# Nanobody variants against a Schaalia DUF2218 protein

## The starting design

The target is a DUF2218 domain-containing protein from an unclassified Schaalia, and the sequence may represent just one domain. The binder is a 125-residue nanobody.

Target sequence: MTITSTGTCATSRAARYSKQLVSHMSRRHGGEWDSEADRGYILFPTTRADLKCADDMMTITVEAEDEETATFLEDVIERHLVKFGAKDNLTMQWTRS

Starting nanobody: QVQLVESGGGSVQAGGSLRLSCAASGKTDDIENYGWFRQAPGKEREGVAALDLFDDKAYYADSVKGRFTVSLDNAKNTVYLQMNSLKPEDTALYYCAAGYYSTGSLGPLLFIDYWGQGTQVTVSA

Modelled complex:
């Protein structure tokens, strides 16, 4: 059983921060950012996060094997995004499906 | 790549103190989390202490709060675990750990990127 969580963050610099986030978080297990498509992904040991940007909105979807892992991924991703975009006071809203 | 080498383990009487060291070498600039884990015979490896360099906070397991202190010497690139008021139940193989991702916690084992070989701590009654 997998848990899917979708996070959104509104910012005029969505593509810039998404690229920065993917570049930073892909160093261990991989990931790619496609600037032409404004989407990308980050690999984790047992799962991945998918990112896309449109209309000044960043959308990040994570899949996790259980609630603890889902919460961990949400927290890790948000902590880095908030620090990278500190001057813009970024926040994320996460919705489990 | 990052290498972690522990030292400072040994045998001590209950109530005593030990200081573990973990020398980190290699490309450490991207490490966001250093931690100490331990594994007693017949038990799963458990988190003991973590130093999160992203938020500059230390995190501890409830069983060691007030007795153990984790710290980093940036000049020597060495992580320490000061263990005071040791108890027999602290007997375990202690591992240094490092990870690329801050968790704001002791963190799941899944997100530990590097491990040391371990150093034995034995506490006699």
């Amino acid at each position: 059983m997998t848990i899917t969580s979708t996070g959104t963050c509104a910012t005029s610099r969505a593509a810039r921060y998404s690229k920065q986030l993917v570049s930073h978080m892909s160093r261990r297990h991989g990931g790619e950012w496609d600037s032409e498509a404004d989407r990308g992904y980050i690999l984790f040991p047992t799962t991945r996060a998918d990112l896309k940007c449109a209309d000044d909105m960043m959308t990040i979807t994570v899949e996790a094997e259980d609630e603890e892992t889902a919460t961990f991924l949400e927290d890790v991703i948000e902590r880095h995004l908030v620090k990278f975009g500190a001057k813009d006071n970024l926040t994320m809203q996460w919705t489990r499906s | 790549q990052v290498q972690l080498v522990e030292s400072g383990g040994g045998s001590v009487q209950a109530g005593g103190s030990l200081r573990l060291s973990c020398a980190a070498s290699g490309k450490t600039d991207d490490i966001e989390n250093y931690g100490w884990f331990r594994q007693a015979p017949g038990k799963e490896r458990e988190g003991v202490a973590a130093l999160d360099l992203f938020d500059d906070k230390a995190y501890y397991a409830d069983s060691v709060k007030g007795r153990f202190t984790v710290s980093l010497d940036n000049a020597k690139n060495t992580v320490y675990l000061q263990m005071n008021s040791l108890k027999p139940e602290d007997t375990a193989l202690y591992y240094c750990a490092a990870g690329y991702y801050s968790t704001g916690s002791l963190g799941p084992l899944l997100f530990i990127d590097y491990w040391g070989q371990g150093t034995q701590v034995t506490v006699s009654a």

Numbering runs sequentially along each chain, without an antibody scheme. All structures and outcomes here come from computation, and none is an experimental measurement.

The nanobody engages the target with all three binding loops. In CDR1, Asp30 forms a salt bridge with target Arg27, and Glu32 hydrogen-bonds to target His24 and His80. In CDR2, Asp52 and Asp55 pair with target Arg79, while Phe54 rests against target His80 and Lys83. From CDR3, Tyr101, Pro108 and Phe111 together cover a hydrophobic patch formed by target Met25, Phe44, Phe72, Leu73 and Val76.

Each variant is compared with the parent, meaning the best design so far.

## Phe111 to Ile and Tyr114 to Leu

Changing phenylalanine 111 to isoleucine and tyrosine 114 to leucine, both in CDR3, leaves predicted affinity about the same. Ile111 keeps the contact with target Phe72 but loses the one with Leu73. Tyr114 only grazes target Arg28, and leucine finds no lasting partner. Neither ring appears essential, and the parent stays.

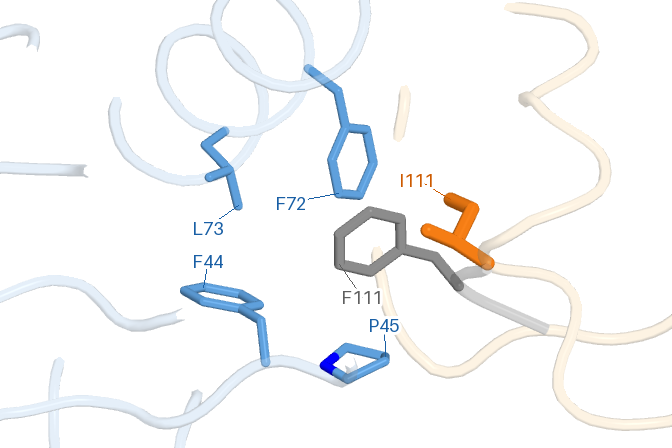
Phe111 to Ile near target Phe44, Pro45, Phe72 and Leu73, with the old side chain gray, the new one orange and target residues blue. Dashes in these pictures mark polar contacts in a single prediction; the discussion ignores those that don't recur across predictions.

## Tyr100 to Asn and Leu110 to Ile

With CDR3 tyrosine 100 changed to asparagine and leucine 110 to isoleucine, the variant scores level with the parent. Asn100 lies against target Arg28 as the tyrosine does, and adds a hydrogen bond to it. Position 110 remains in slight contact with target Pro45 and Thr46, now brushing Thr69 too. The binder's Phe111 and Tyr114 also gain packing, yet these additions bring no net benefit, and neither mutation is kept.

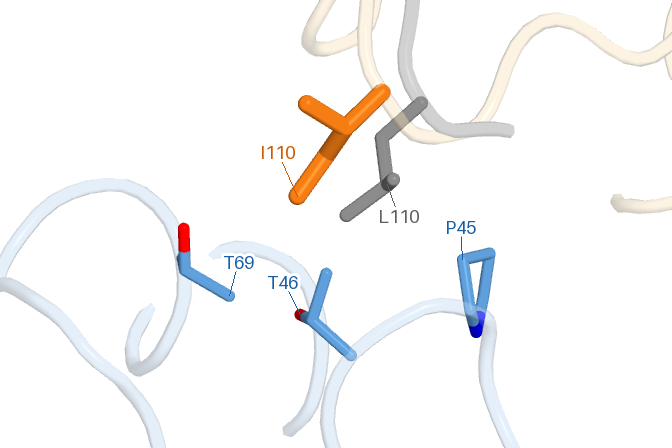
Leu110 to Ile beside target Pro45, Thr46 and Thr69.

## Thr103 to Leu

Threonine 103 to leucine, in CDR3, makes no real difference to the prediction. Threonine skims target Phe72, Val76 and Arg79, whereas leucine settles against Phe72. A greasy side chain suits an aromatic neighbor, but this closer contact is not enough to displace the parent.

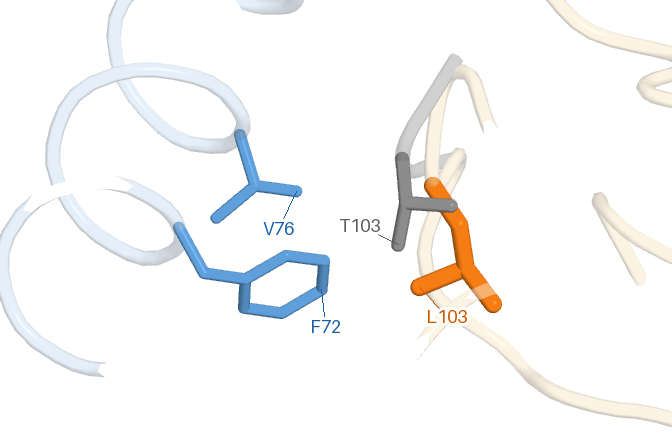
Thr103 to Leu with target Phe72 and Val76.

## Leu109 to Ala

Leucine 109 to alanine is computed to be neutral. Neither side chain at this CDR3 position has a consistent target contact, so shortening it probably costs the interface nothing. Leucine stays.

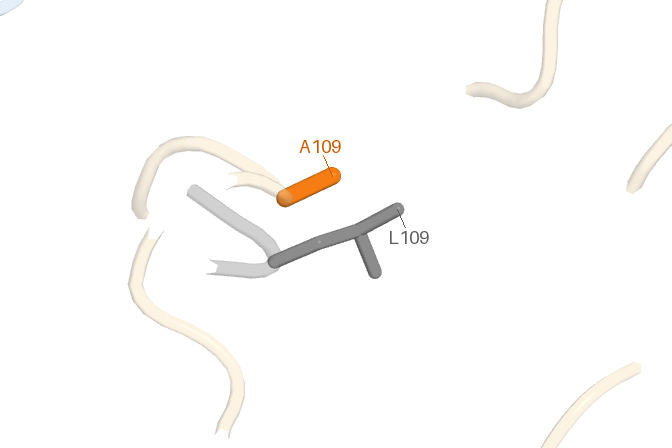
Leu109 to Ala, with no target residue near enough to be drawn.

## Phe111 to Leu

Phenylalanine 111 to leucine leaves the modelled interface about as good as before. Packing against target Phe72 and Leu73 gives way to a glancing contact with Val76. As with isoleucine, the phenyl ring seems to offer little advantage over an aliphatic group. The parent is unchanged.

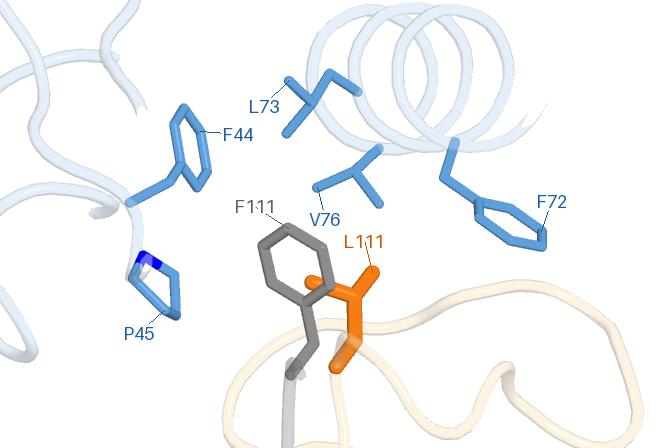
Phe111 to Leu among target Phe44, Pro45, Phe72, Leu73 and Val76.

## Phe111 to Tyr

Phenylalanine 111 to tyrosine gives higher predicted affinity. The ring still meets target Phe72, although the Leu73 contact drops out, so the contacts in this model do not explain the gain. The only chemical addition is a hydroxyl, which might suit the polar groups bordering the hydrophobic patch. This variant becomes the parent.

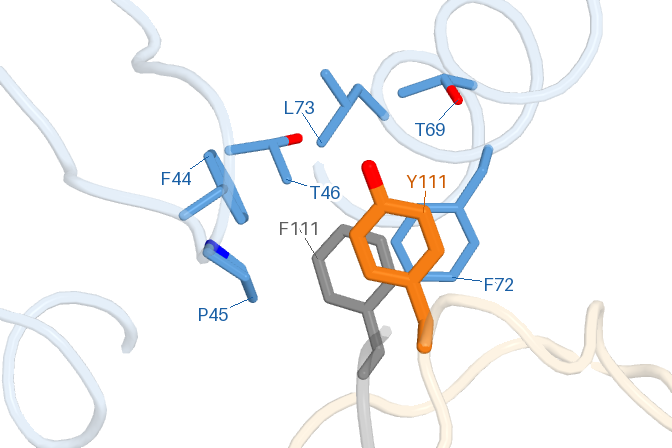
Phe111 to Tyr among target Phe44, Pro45, Thr46, Thr69, Phe72 and Leu73.

## Phe54 to Ile

Phenylalanine 54 to isoleucine, in CDR2, scores below the parent. The ring lies against target His80, Lys83 and Phe84, and its backbone hydrogen-bonds to Lys83. With isoleucine the nanobody cannot be placed reliably, so its new contacts are unknown. A flat ring plausibly fits these target side chains better than a short, branched group. Phe54 is retained.

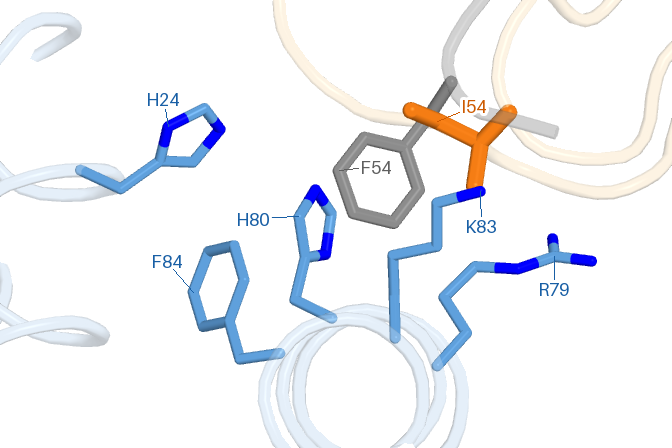
Phe54 to Ile near target His24, Arg79, His80, Lys83 and Phe84.

## Thr103 to Ser

When threonine 103 becomes serine, the modelled interface improves. Threonine only brushes target Phe72 and Arg79, while serine nestles against Phe72. Elsewhere, the binder's Tyr111 gains contact with target Phe44 and a hydrogen bond to Thr46, and its Phe54 trades target Phe84 for Arg79. CDR1 loses a backbone hydrogen bond and a salt bridge to target Arg28. Removing a methyl group may let CDR3 seat more closely. Ser103 joins Tyr111 in the parent.

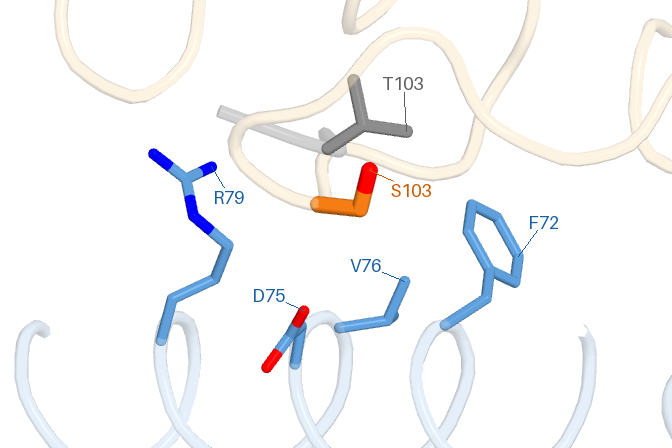
Thr103 to Ser with target Phe72, Asp75, Val76 and Arg79.

## Gly104 to Ala

Glycine 104 to alanine, in CDR3, comes out even in the prediction. Glycine lightly touches target Arg79, whereas the alanine backbone hydrogen-bonds to target Asp75, as does the binder's Ser103. Binder Pro108 also reaches target Thr69. These gains may be offset by losing the Phe54 contact with target Arg79 and the salt bridge from binder Asp113 to target Arg28. Glycine stays.

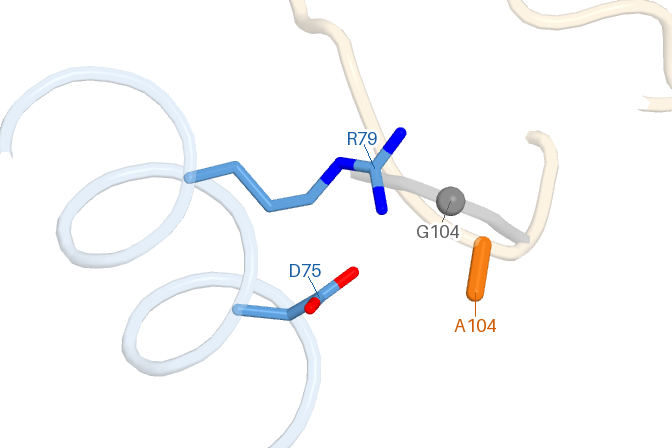
Gly104 to Ala beside target Asp75 and Arg79.

## Asp52 to Glu and Tyr101 to Arg

Combining aspartate 52 to glutamate in CDR2 with tyrosine 101 to arginine in CDR3 makes predicted affinity far lower. In the parent, Asp52 pairs with target Arg79, and Tyr101 sits among target Met25, Phe44, Phe72 and Val76. The variant has no dependable modelled placement. Arginine would bring a charge into a hydrophobic patch, and the longer glutamate could misalign the salt bridge. Either or both may be responsible, and both are discarded.

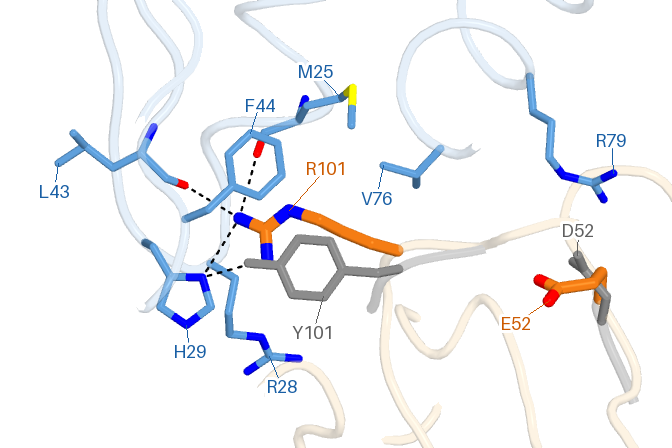
Tyr101 to Arg and Asp52 to Glu, with target residues including Met25, Phe44, Val76 and Arg79.

## Asp30 to Ser

Aspartate 30 to serine, in CDR1, scores about the same as the parent. The packing and salt bridge with target Arg27 disappear, leaving a faint contact with Arg28, while binder Ser102 gains a backbone hydrogen bond to target Arg79. The lost ion pair may be worth little, as is common where water competes for charges. The mutation is not adopted.

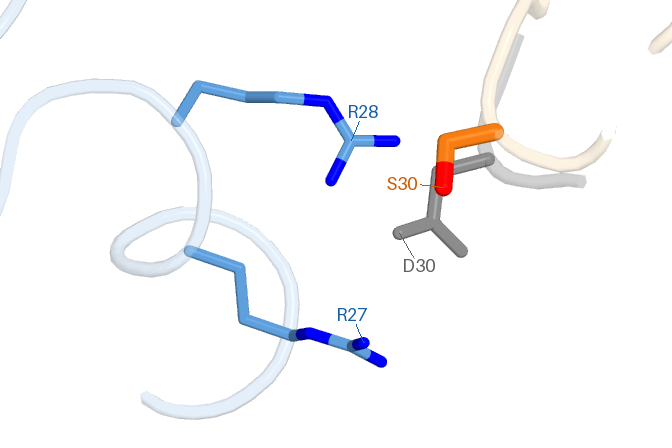
Asp30 to Ser near target Arg27 and Arg28.

## Ser103 to Tyr

Serine 103 to tyrosine is computed to be unfavorable. Both residues contact target Phe72, but with tyrosine the binder's Glu32 loses its packing against target His80, and its Phe54 loses target Arg79. The large ring may shift the other loops. Size alone is an incomplete explanation, since leucine matches the smaller threonine here, but serine leads the residues tried and is kept.

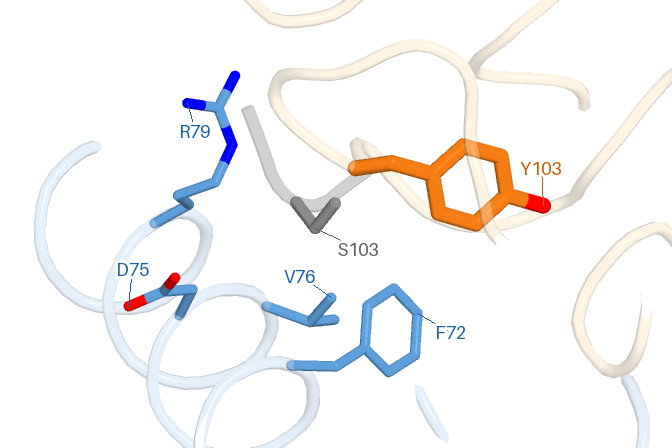
Ser103 to Tyr with target Phe72, Asp75, Val76 and Arg79.

## Pro108 to Arg

Proline 108 to arginine, in CDR3, leaves predicted affinity essentially unchanged. Arginine preserves the contact with target Phe72, lies along Glu68 and Thr69, hydrogen-bonds to Thr69 and forms a salt bridge with Asp66. Binder Ser102 also gains a backbone hydrogen bond to target Arg79. The charge suits this acidic edge, but stripping water from it and giving up proline's rigidity may cancel the benefit. Pro108 remains.

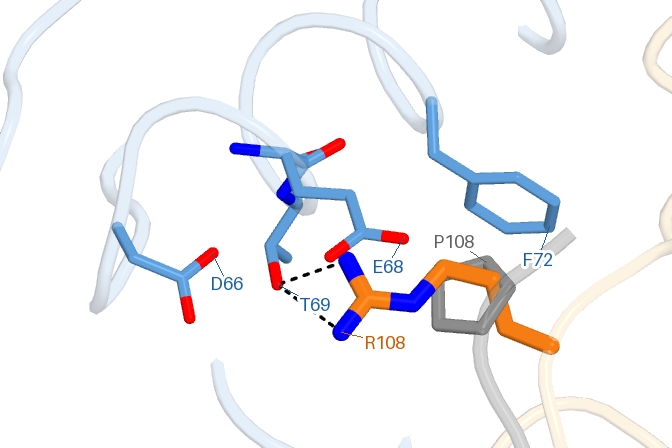
Pro108 to Arg beside target Asp66, Glu68, Thr69 and Phe72.

## Tyr111 to Leu

Tyrosine 111 to leucine comes out behind in the prediction. In the current parent, tyrosine contacts target Phe44, Pro45, Thr69, Phe72 and Leu73 and hydrogen-bonds to Thr46. Leucine holds only Pro45, Phe72 and Leu73. Contacts with target Arg28 also rearrange, and binder Glu32 loses packing against target His80. Because phenylalanine and leucine perform alike earlier, the hydroxyl probably accounts for much of tyrosine's advantage. Tyr111 stays.

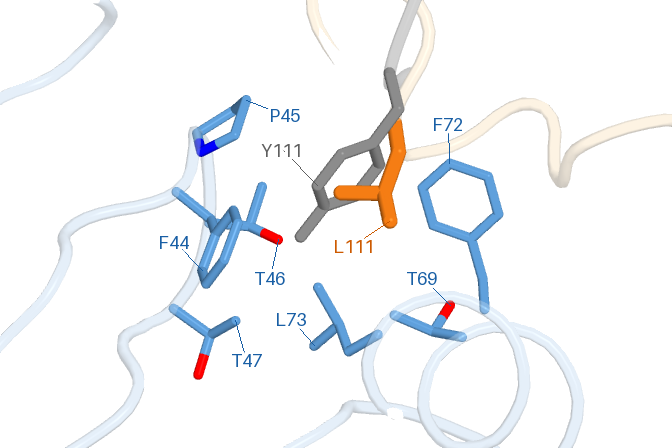
Tyr111 to Leu among target residues including Phe44, Pro45, Thr46, Phe72 and Leu73.

## Gly107 to Ala and Leu110 to Ala

With glycine 107 and leucine 110 both changed to alanine in CDR3, predicted affinity is far higher. Ala107 presses against target Phe72, which glycine only skims. Ala110 gives up leucine's packing against target Thr46, retaining slight contact with it and Pro45. The binder's Gly104 gains a backbone hydrogen bond to target Asp75, while its Asp113 loses the salt bridge to target Arg28.

A methyl at 107 may fill a gap and steady the loop, while less bulk at 110 may ease its approach. Neither mutation is tested alone, so the credit belongs to the pair, and both enter the parent.

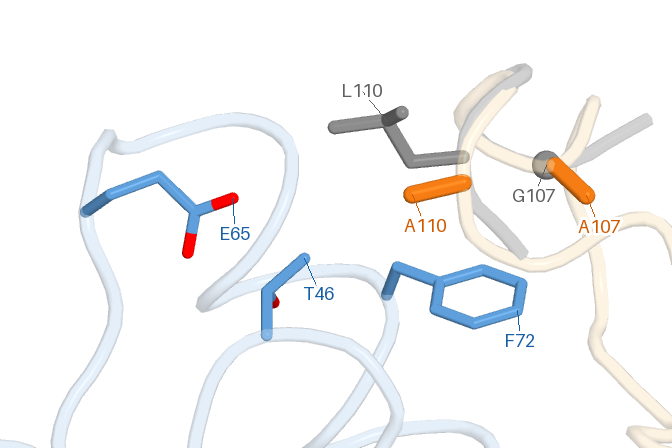
Gly107 to Ala and Leu110 to Ala with target Thr46, Glu65 and Phe72.

## Asp55 to Gly and Gly99 to Trp

When aspartate 55 in CDR2 becomes glycine and glycine 99 in CDR3 becomes tryptophan, the modelled interface deteriorates. Gly55 cannot keep the salt bridge to target Arg79, and position 99 has no persistent target contact before or after. Binder Tyr101 loses target Pro45, and Gly104 loses its bond to target Asp75, although binder Asp113 regains target Arg28. The missing charge, a tryptophan disturbing CDR3, or both could explain the decline. The parent stands.

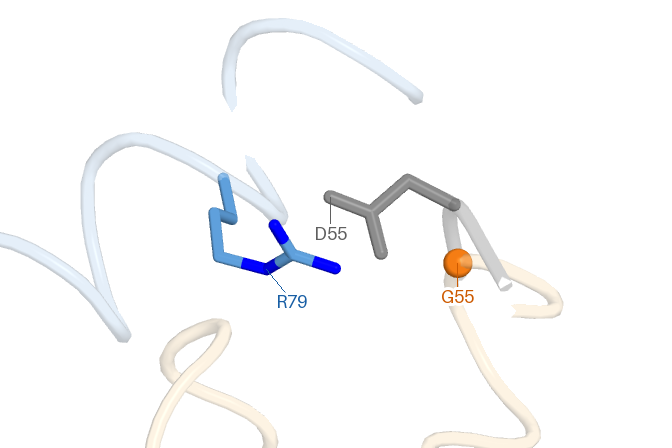
Asp55 to Gly beside target Arg79.

## What this target wants from a binder

The best design carries Ser103, Ala107, Ala110 and Tyr111. It scores far above the starting nanobody, and its interface is predicted with confidence.

Final nanobody: QVQLVESGGGSVQAGGSLRLSCAASGKTDDIENYGWFRQAPGKEREGVAALDLFDDKAYYADSVKGRFTVSLDNAKNTVYLQMNSLKPEDTALYYCAAGYYSSGSLAPLAYIDYWGQGTQVTVSA

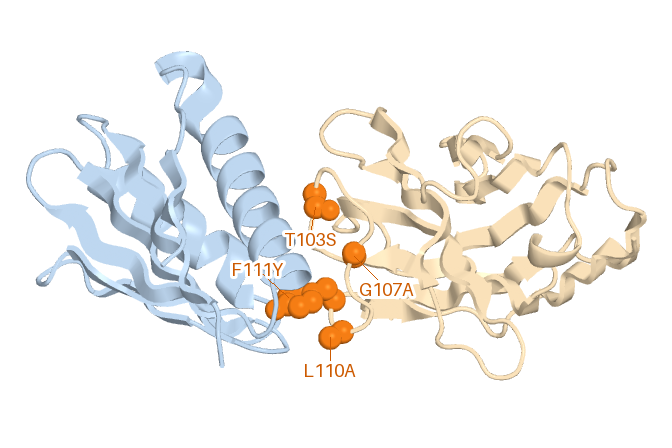
The final complex, with the target pale blue, the binder pale orange and side chains that differ from the start as orange spheres.

The predictions favor a close-fitting CDR3 around target Phe72, which meets binder residues 101, 103, 107, 108 and 111. Tyr101 covers the hydrophobic patch, while Tyr111 combines packing with a hydrogen bond to target Thr46. Around these rings, small side chains do best: serine at 103 and the alanine pair at 107 and 110.

On the target's basic side, the favored design keeps aromatic Phe54 against target Arg79, His80 and Lys83. Binder Asp52, Asp55 and Ser102 all engage target Arg79, and Glu32 bonds to target His24 and His80. The case for Asp52, Asp55 and Tyr101 rests on their contacts and on double mutations, so their individual importance is uncertain.

The predictions argue against isoleucine at 54, tyrosine at 103 and giving up tyrosine at 111. They also disfavor Glu52 with Arg101, and Gly55 with Trp99. Binder positions 30, 104, 108 and 109 tolerate the substitutions tried, and extra polar contacts alone do not reliably raise predicted affinity.